# Editing a minibinder against a TfoX/Sxy regulator

The surface this binder covers is a patch of beta strands and adjoining loops, with aromatic rings and several arginines among its side chains. It belongs to a TfoX/Sxy family transcriptional regulator of competence genes from Actinomycetes.

Target sequence: MTGSRALADHVLDLLGPRSDVGLAPFFGGWSLRHRGRQVGIVMDTVYARVDLAHRDTWYDNGSVPFRYTTRGRTVTVEAYWSVPAGALDDPDRLRDLFCGTDHDSPTVPDRPPGVTTARPS

The binder is an 80-residue helical miniprotein that meets the target mainly through its second and third helices.

Starting design: DFEKLRRLLRKAAREVRRNMKDFDSAFKLAMSYYRKFVKEVKEEVEDPEEAKDLEEEIKAFFMSLFISVEDELEEAEAAN

Co-folded model of the target and the binder:
Amino acid sequence: MTGSRALADHVLDLLGPRSDVGLAPFFGGWSLRHRGRQVGIVMDTVYARVDLAHRDTWYDNGSVPFRYTTRGRTVTVEAYWSVPAGALDDPDRLRDLFCGTDHDSPTVPDRPPGVTTARPS
Amino acid sequence: DFEKLRRLLRKAAREVRRNMKDFDSAFKLAMSYYRKFVKEVKEEVEDPEEAKDLEEEIKAFFMSLFISVEDELEEAEAAN
Repeated sequence: MTGSRALADHVLDLLGPRSDVGLAPFFGGWSLRHRGRQVGIVMDTVYARVDLAHRDTWYDNGSVPFRYTTRGRTVTVEAYWSVPAGALDDPDRLRDLFCGTDHDSPTVPDRPPGVTTARPS
Repeated sequence: DFEKLRRLLRKAAREVRRNMKDFDSAFKLAMSYYRKFVKEVKEEVEDPEEAKDLEEEIKAFFMSLFISVEDELEEAEAAN
């Protein structure tokens, strides 16, 4: 309900029509869908689905997990992490994030622009 | 009302798990049941504050269900 359609459209515009990424409603926001999978969601910001092996990298780069409230408590969803602001305006990074995935992890920028990582490149 | 709703929600959750085959079918089933329950509340519940409470319960339930099913499917995929 509170998810930004404008932000969802922005992401789709940058990905381009050949990306094969679609949009569907998702519990008050938007689901970003690629080849039958939810690769991301658009709620208060854009979140990408991140597999277990890469979640620490996203945390170290300053991303936060998706959270929602139910019956007065907060649920943290560690499968979805906020896309860094620098990547939200970068078509190549968005394509790596949302279009390159099947079983393998998406190619995630190890160091989004302006973010210090815990590991040297 | 909440107790009856919760029984119906649990029944719908069993139907989603019974009929899903993959990530896409799980998503479509969960969203379909979510929309059905919200529609019934809007049509049958006259008190707007009660309707809002029920809709929030339904939304949270199906979001939690889908996220849980998504994790289960991913774990099953990794084990194979």

All structures and binding outcomes here are computed, and none has been measured. Each mutant is made from the best design so far and compared with it, and its edits carry forward only if it comes out ahead. Edits always refer to the binder. Take care with Phe27 and Phe66, since each chain has its own.

## 1. Glu70Asp

The binder's Glu70, on helix 3, rests against target Arg49, forms a salt bridge with it and hydrogen-bonds to target Tyr80. Which way does predicted binding move with Glu70Asp?

Prediction: Downward.

Aspartate keeps the salt bridge but loses the other contacts, and the binder shifts on the target. Being one carbon shorter, it probably struggles to reach both partners.

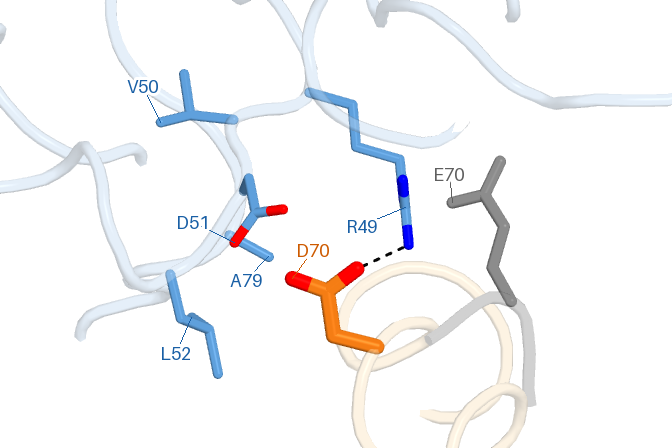
Glu70Asp, with the old binder laid onto the new pose, shows the old side chain in gray, the new one in orange and target residues, including Arg49 and Asp51, in blue. Here and below, any dashes link polar atoms that lie close in one sampled model; only those that persist from model to model count as bonds in the text.

## 2. Lys59Leu

Binder Lys59, also on helix 3, lies against the target's Phe27, a loop residue. Does Lys59Leu enhance modelled binding?

Prediction: No, it diminishes it.

Leucine touches the same ring, while binder Asp24 stops packing against target Gly36. Lysine's long, positively charged side chain may suit the ring better, though the contacts do not establish that.

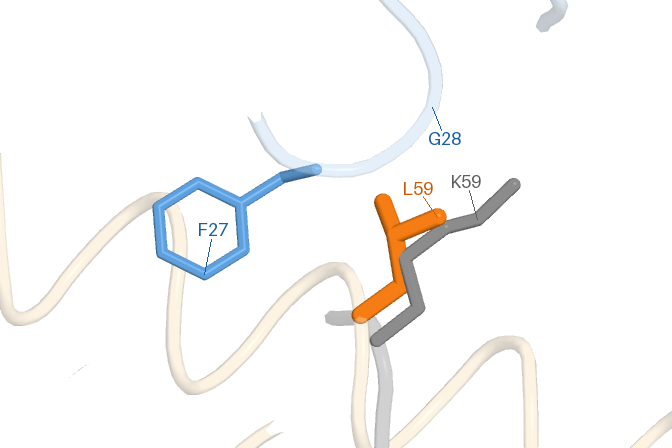
Lys59Leu beside target Phe27 and Gly28.

## 3. Ala60Gly

The binder's Ala60, on helix 3, sits against target Thr70. Should we expect Ala60Gly to boost binding?

Prediction: Yes, a boost is likely, and the edit carries forward.

Glycine only grazes target Tyr68 and Thr70, but binder Ser64 gains a hydrogen bond to that tyrosine. Although glycine usually destabilizes a helix, removing the methyl group may let this one settle closer to the target strand.

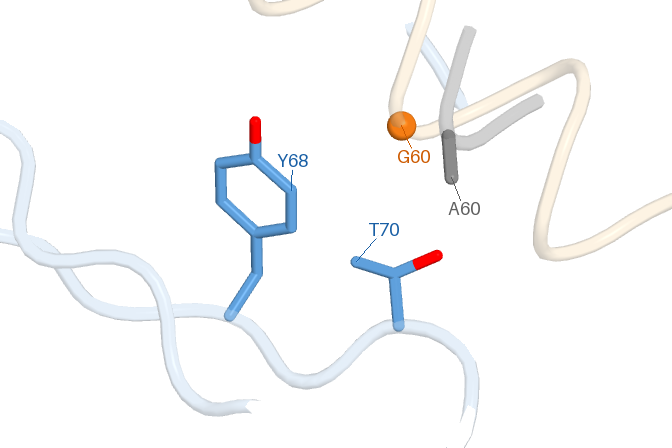
Ala60Gly near target Tyr68 and Thr70.

## 4. Asp24Glu and Phe27Arg

On helix 2, binder Asp24 forms a salt bridge with target Arg33 and a backbone hydrogen bond with target Gly36. Binder Phe27 covers the target's Ala24, Phe26, Ser31 and Arg33. Does a mutant with Asp24Glu and Phe27Arg gain or lose predicted affinity?

Prediction: It loses a great deal.

Glutamate keeps the salt bridge but lets go of Gly36. Arginine hydrogen-bonds to the backbone of target Pro25, but gives up the ring's packing and brings positive charge close to Arg33. Either edit could be responsible.

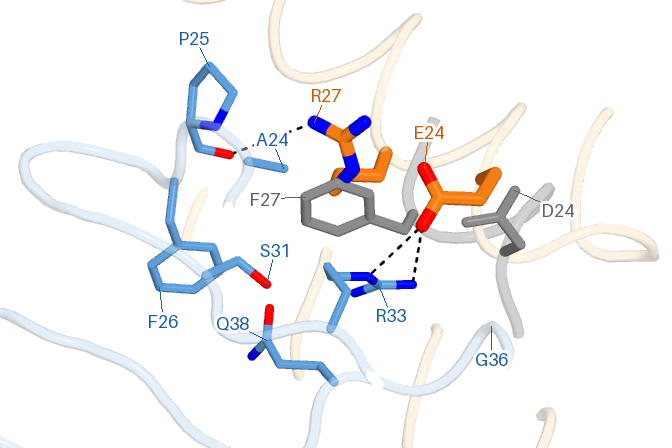
Phe27Arg and Asp24Glu with target residues including Pro25, Arg33 and Gly36.

## 5. Ile67Phe

Binder Ile67, on helix 3, touches only target Val77. On computed binding, is Ile67Phe one to keep or toss?

Prediction: Keep. Binding improves, making this the best design so far.

The new ring retains Val77 and reaches the target's Phe26, Phe66, Tyr68 and Tyr80. Binder Glu70 now also leans on Tyr80, although binder Ser64 loses a hydrogen bond to Tyr68. Phenylalanine seems to fill an aromatic hollow that isoleucine leaves partly empty.

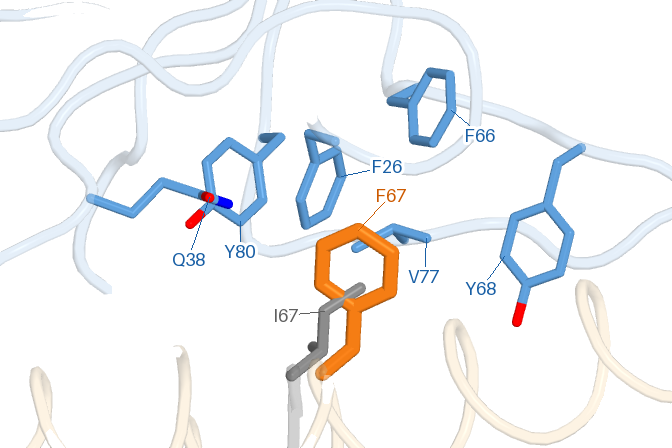
Ile67Phe among target Phe26, Phe66, Tyr68, Val77 and Tyr80.

## 6. Glu74Asp

Farther along helix 3, binder Glu74 makes another salt bridge to target Arg49. Does predicted binding go down after Glu74Asp?

Prediction: Yes, it goes down.

The salt bridge survives, so the contacts offer no clear explanation. The shorter side chain may hold it in a less comfortable geometry.

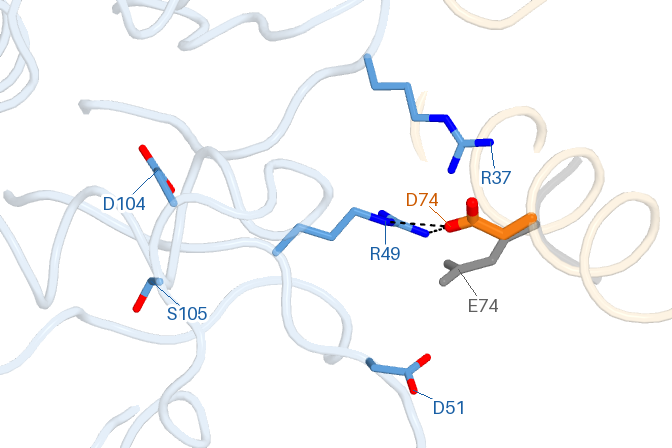
Glu74Asp with target residues including Arg37, Arg49 and Asp51.

## 7. Phe27Val

The binder's Phe27 spans target Ala24, Phe26, Ser31 and Arg33, all on strands. In which direction does Phe27Val take modelled binding?

Prediction: Steeply downward.

Valine makes no lasting contact with the target. The binder also loses Phe23's packing on target Arg37 and the salt bridges from its Glu57 and Asp71. A large ring here probably helps seat the whole binder.

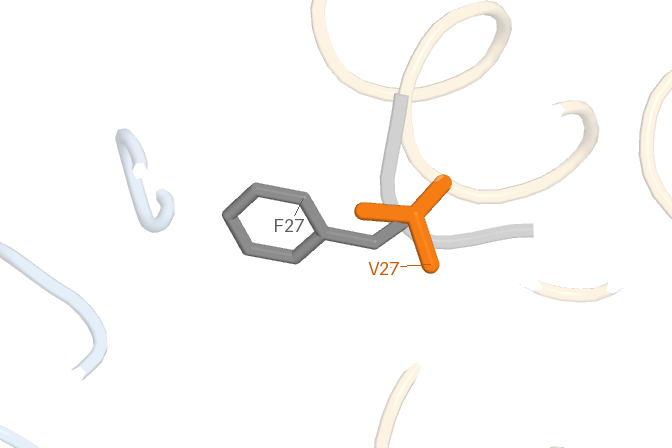
Phe27Val, with the old binder laid onto the new pose and no target residue near enough to draw.

## 8. Arg6Lys and Phe66Asn

Binder Arg6, on helix 1, sits near the like charge of target Arg71. Binder Phe66, on helix 3, presses against target Phe26 and Gln38. Is computed binding enhanced by Arg6Lys together with Phe66Asn?

Prediction: No, it is greatly diminished.

Lysine has no stable target contact, while asparagine lies against the target's Phe26 and Phe27. A small polar amide replacing a ring in this aromatic setting is the likelier cause, but neither edit is tested alone.

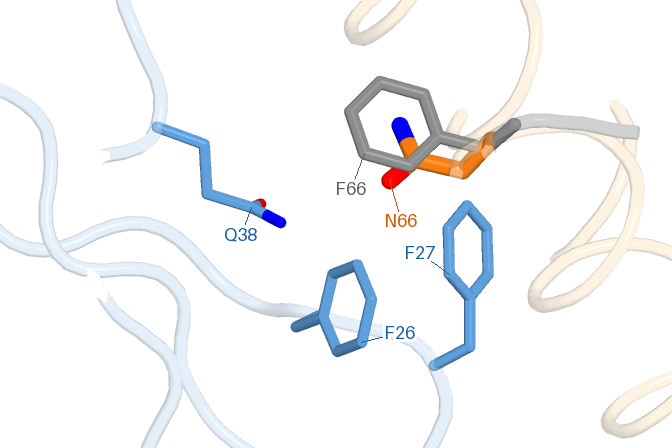
Phe66Asn beside target Phe26, Phe27 and Gln38.

## 9. Glu70Arg

Binder Glu70 now rests on target Arg49 and Tyr80, with a salt bridge to the first and a hydrogen bond to the second. Should we expect a boost from Glu70Arg?

Prediction: No, expect a large decline in binding.

All those contacts disappear, and a positive charge now faces Arg49. Contacts along helix 2 rearrange too. Turning attraction into repulsion plausibly accounts for much of the loss.

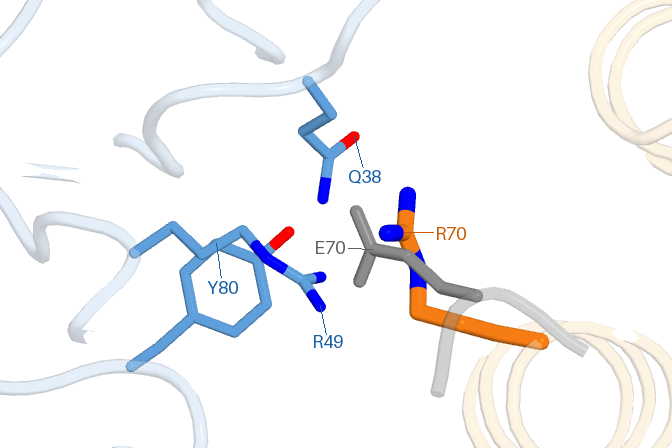
Glu70Arg near target Gln38, Arg49 and Tyr80.

## 10. Glu70Asp

Glu70Asp shortens that same partner of target Arg49 and Tyr80, this time in a binder carrying Gly60 and Phe67. Is predicted affinity gained or lost?

Prediction: Lost, by a wide margin.

Aspartate manages both the salt bridge and the hydrogen bond but packs against neither partner, and binder Phe27 loses most of its contacts. Charge alone appears insufficient: glutamate's length may let both helices sit well at once.

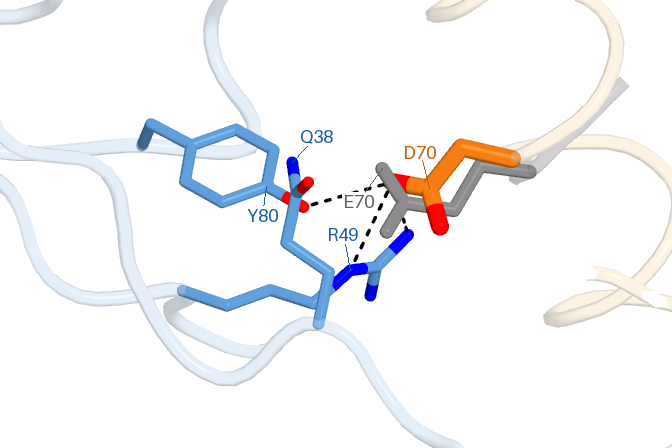
Glu70Asp with target Gln38, Arg49 and Tyr80.

## 11. Phe67Trp

Binder Phe67 nestles among the target's Phe26, Phe66, Tyr68, Val77 and Tyr80. Phe67Trp: keep or toss?

Prediction: Toss. Modelled binding worsens sharply.

Tryptophan touches the same residues, so the contacts do not explain the drop. Its larger ring system may crowd a space that fits phenylalanine.

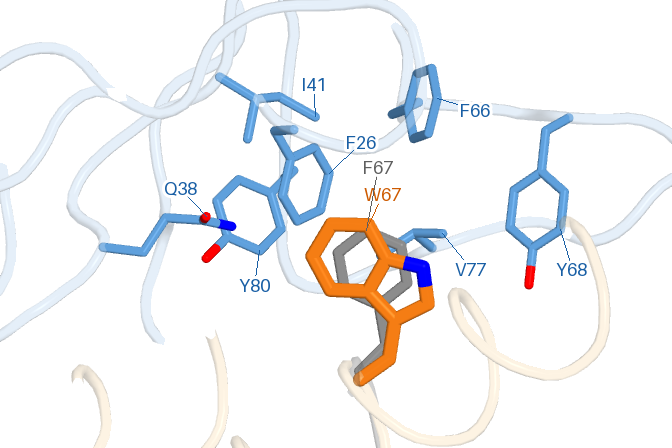
Phe67Trp among target residues including Phe26, Ile41, Phe66, Tyr68 and Tyr80.

## 12. Met63Phe

The binder's Met63, on helix 3, lies against target Phe27, Phe66 and Tyr68. Does computed binding fall after Met63Phe?

Prediction: Yes, it falls a long way.

The ring adds contacts with target Phe26 and Met43, but the binder loses packing against target Ser31, Arg37 and Arg71 elsewhere. A rigid ring may act as a wedge where flexible methionine adapts to its neighbors.

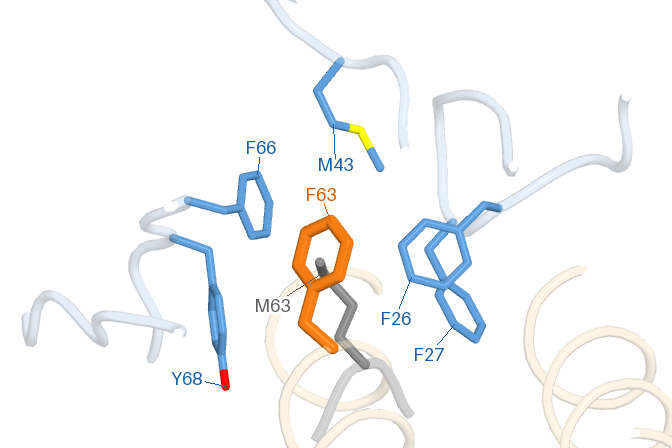
Met63Phe amid target Phe26, Phe27, Met43, Phe66 and Tyr68.

## 13. Phe27Asn and Glu56Asp

Binder Phe27 covers the strand patch around target Ala24 and Arg33, while binder Glu56, on helix 3, just brushes target Thr70. Where does predicted binding go with Phe27Asn and Glu56Asp?

Prediction: Far downward.

Asparagine only skims the patch, aspartate finds no steady partner, and the salt bridges from binder Glu57 and Asp71 vanish. The resemblance to Phe27Val points to the missing ring, though Glu56Asp may contribute.

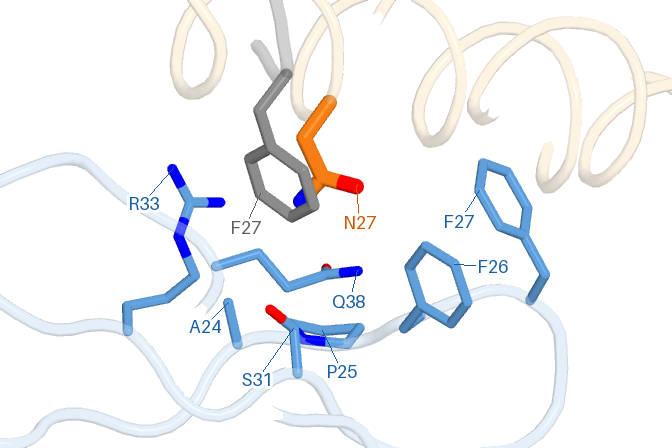
Phe27Asn with target residues including Ala24, Phe26, Ser31 and Arg33.

## 14. Lys59Leu

Binder Lys59 still rests on the target's Phe27. With Gly60 and Phe67 in the binder, does Lys59Leu enhance modelled binding?

Prediction: No, it weakens it.

Leucine keeps the ring contact, and binder Met31 gains one with target Pro25, so the contacts leave the decline unexplained. The same result in two backgrounds suggests that lysine's charge or reach matters.

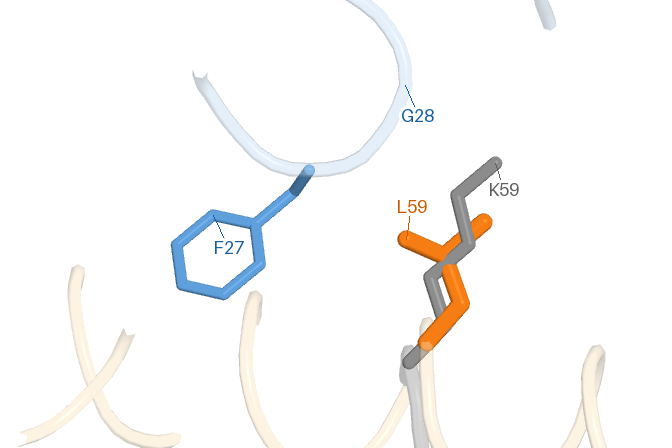
Lys59Leu next to target Phe27 and Gly28.

## 15. Glu74Arg

Binder Glu74 pairs its negative charge with target Arg49. Should we expect Glu74Arg to strengthen binding?

Prediction: No, expect a steep decline.

The new arginine touches Arg49 and hydrogen-bonds to the backbone of target Gln38, but the salt bridge is gone. Repulsion from the target's nearby Arg37 and Arg49 probably outweighs the new contacts.

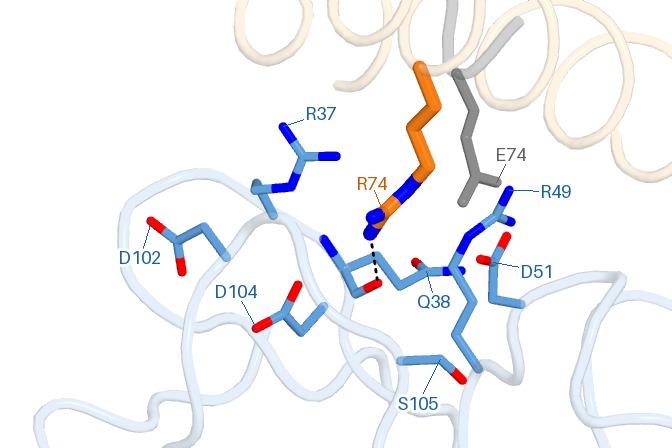
Glu74Arg with target residues including Arg37, Gln38 and Arg49.

## 16. Ala30Val and Ser64His

Binder Ala30, on helix 2, has no regular target contact, and binder Ser64, on helix 3, has a backbone hydrogen bond to target Tyr68. Does the mutant with Ala30Val and Ser64His gain or lose predicted affinity?

Prediction: It gains, and both edits join the best design so far.

Valine lightly touches the target's Phe27, and histidine preserves the backbone bond. Such small changes do not explain the gain. The larger side chains may cover the surface a little better, but neither can be credited alone.

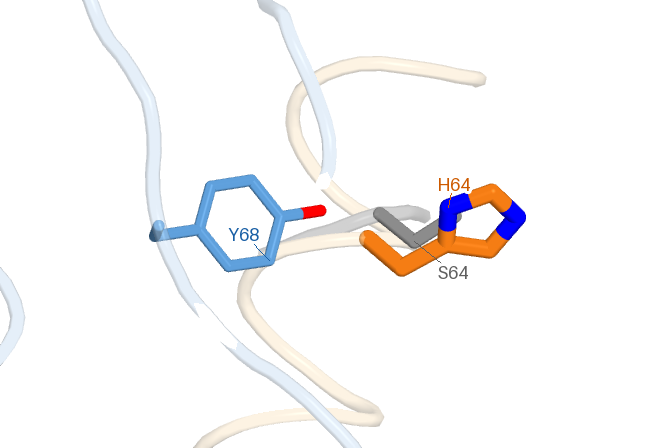
Ser64His beside target Tyr68.

## 17. Phe27Tyr

Phe27Tyr adds a hydroxyl to the binder ring that covers target Ala24, Phe26, Ser31 and Arg33. Is it one to keep or toss?

Prediction: Either. Computed binding is about the same, so phenylalanine stays.

Tyrosine holds on to Ala24 and Arg33 and trades the other contacts for a hydrogen bond to the backbone of target Pro25. Retaining the aromatic ring seems to be what counts.

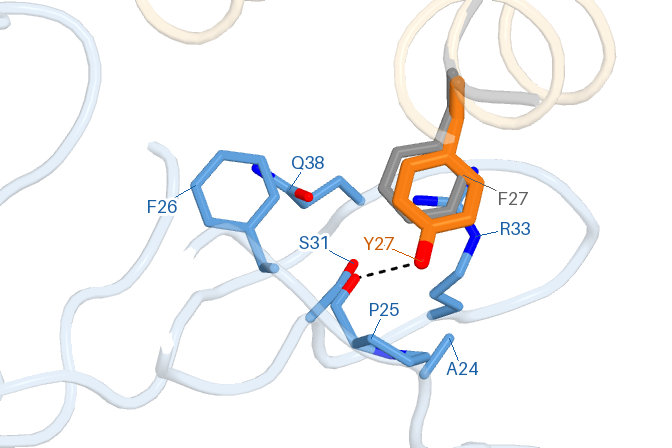
Phe27Tyr with target residues including Ala24, Pro25 and Arg33.

## 18. Phe66Leu

The binder's Phe66 lies against target Phe26 and Gln38. Does predicted binding drop with Phe66Leu?

Prediction: Yes, it drops heavily.

Leucine keeps Phe26 but misses Gln38, and binder Asp24 loses its backbone bond to target Gly36. Hydrophobicity alone seems insufficient here. A need for the ring's size and shape would also fit the mutant containing Phe66Asn.

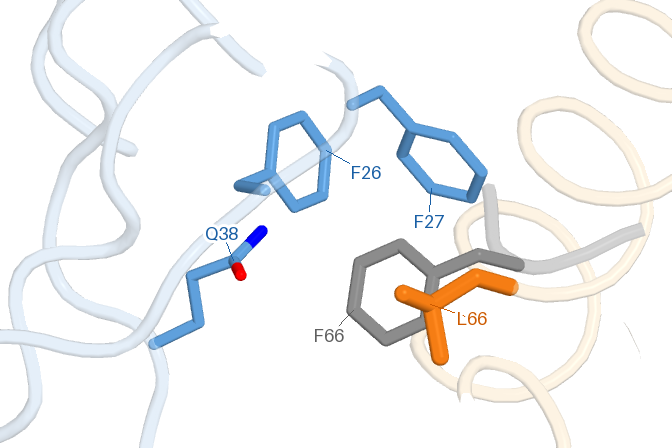
Phe66Leu near target Phe26, Phe27 and Gln38.

## What this target wants from a binder

The best design overall carries Ala30Val, Ala60Gly, Ser64His and Ile67Phe. It is predicted to bind far better than the starting design, and its interface is modelled with confidence.

Final design: DFEKLRRLLRKAAREVRRNMKDFDSAFKLVMSYYRKFVKEVKEEVEDPEEAKDLEEEIKGFFMHLFFSVEDELEEAEAAN

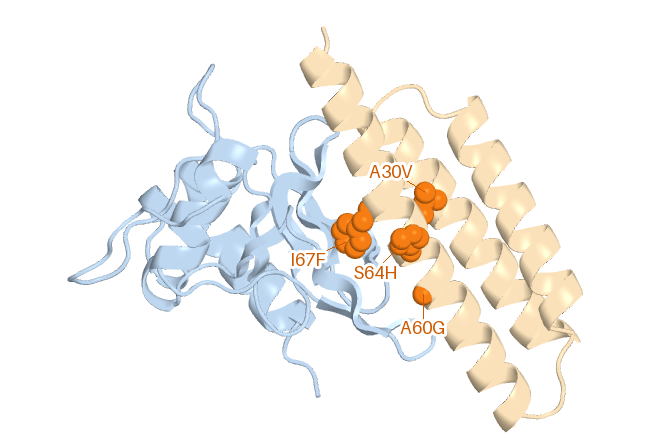
The final complex, with the target in pale blue, the binder in pale orange and side chains that differ from the start as orange spheres.

The predictions favor aromatic rings of a particular size on the binder: phenylalanine or tyrosine at 27, and phenylalanine at 66 and 67. Beside them, they prefer flexible Met63, long, charged Lys59 and tiny Gly60. Val30 and His64 are supported only as a pair.

Facing the target's Arg49, they favor glutamate at binder positions 70 and 74, apparently for both charge and reach. The binder's Asp24, Glu57 and Glu77 also pair with target arginines, though none is tested alone.

The changes to avoid, according to these predictions, are shortening or reversing the charged side chains at binder positions 70 and 74, removing the rings at 27 and 66, and putting leucine at 59. They also disfavor phenylalanine at 63 and tryptophan at 67, where fit appears to matter more than bulk.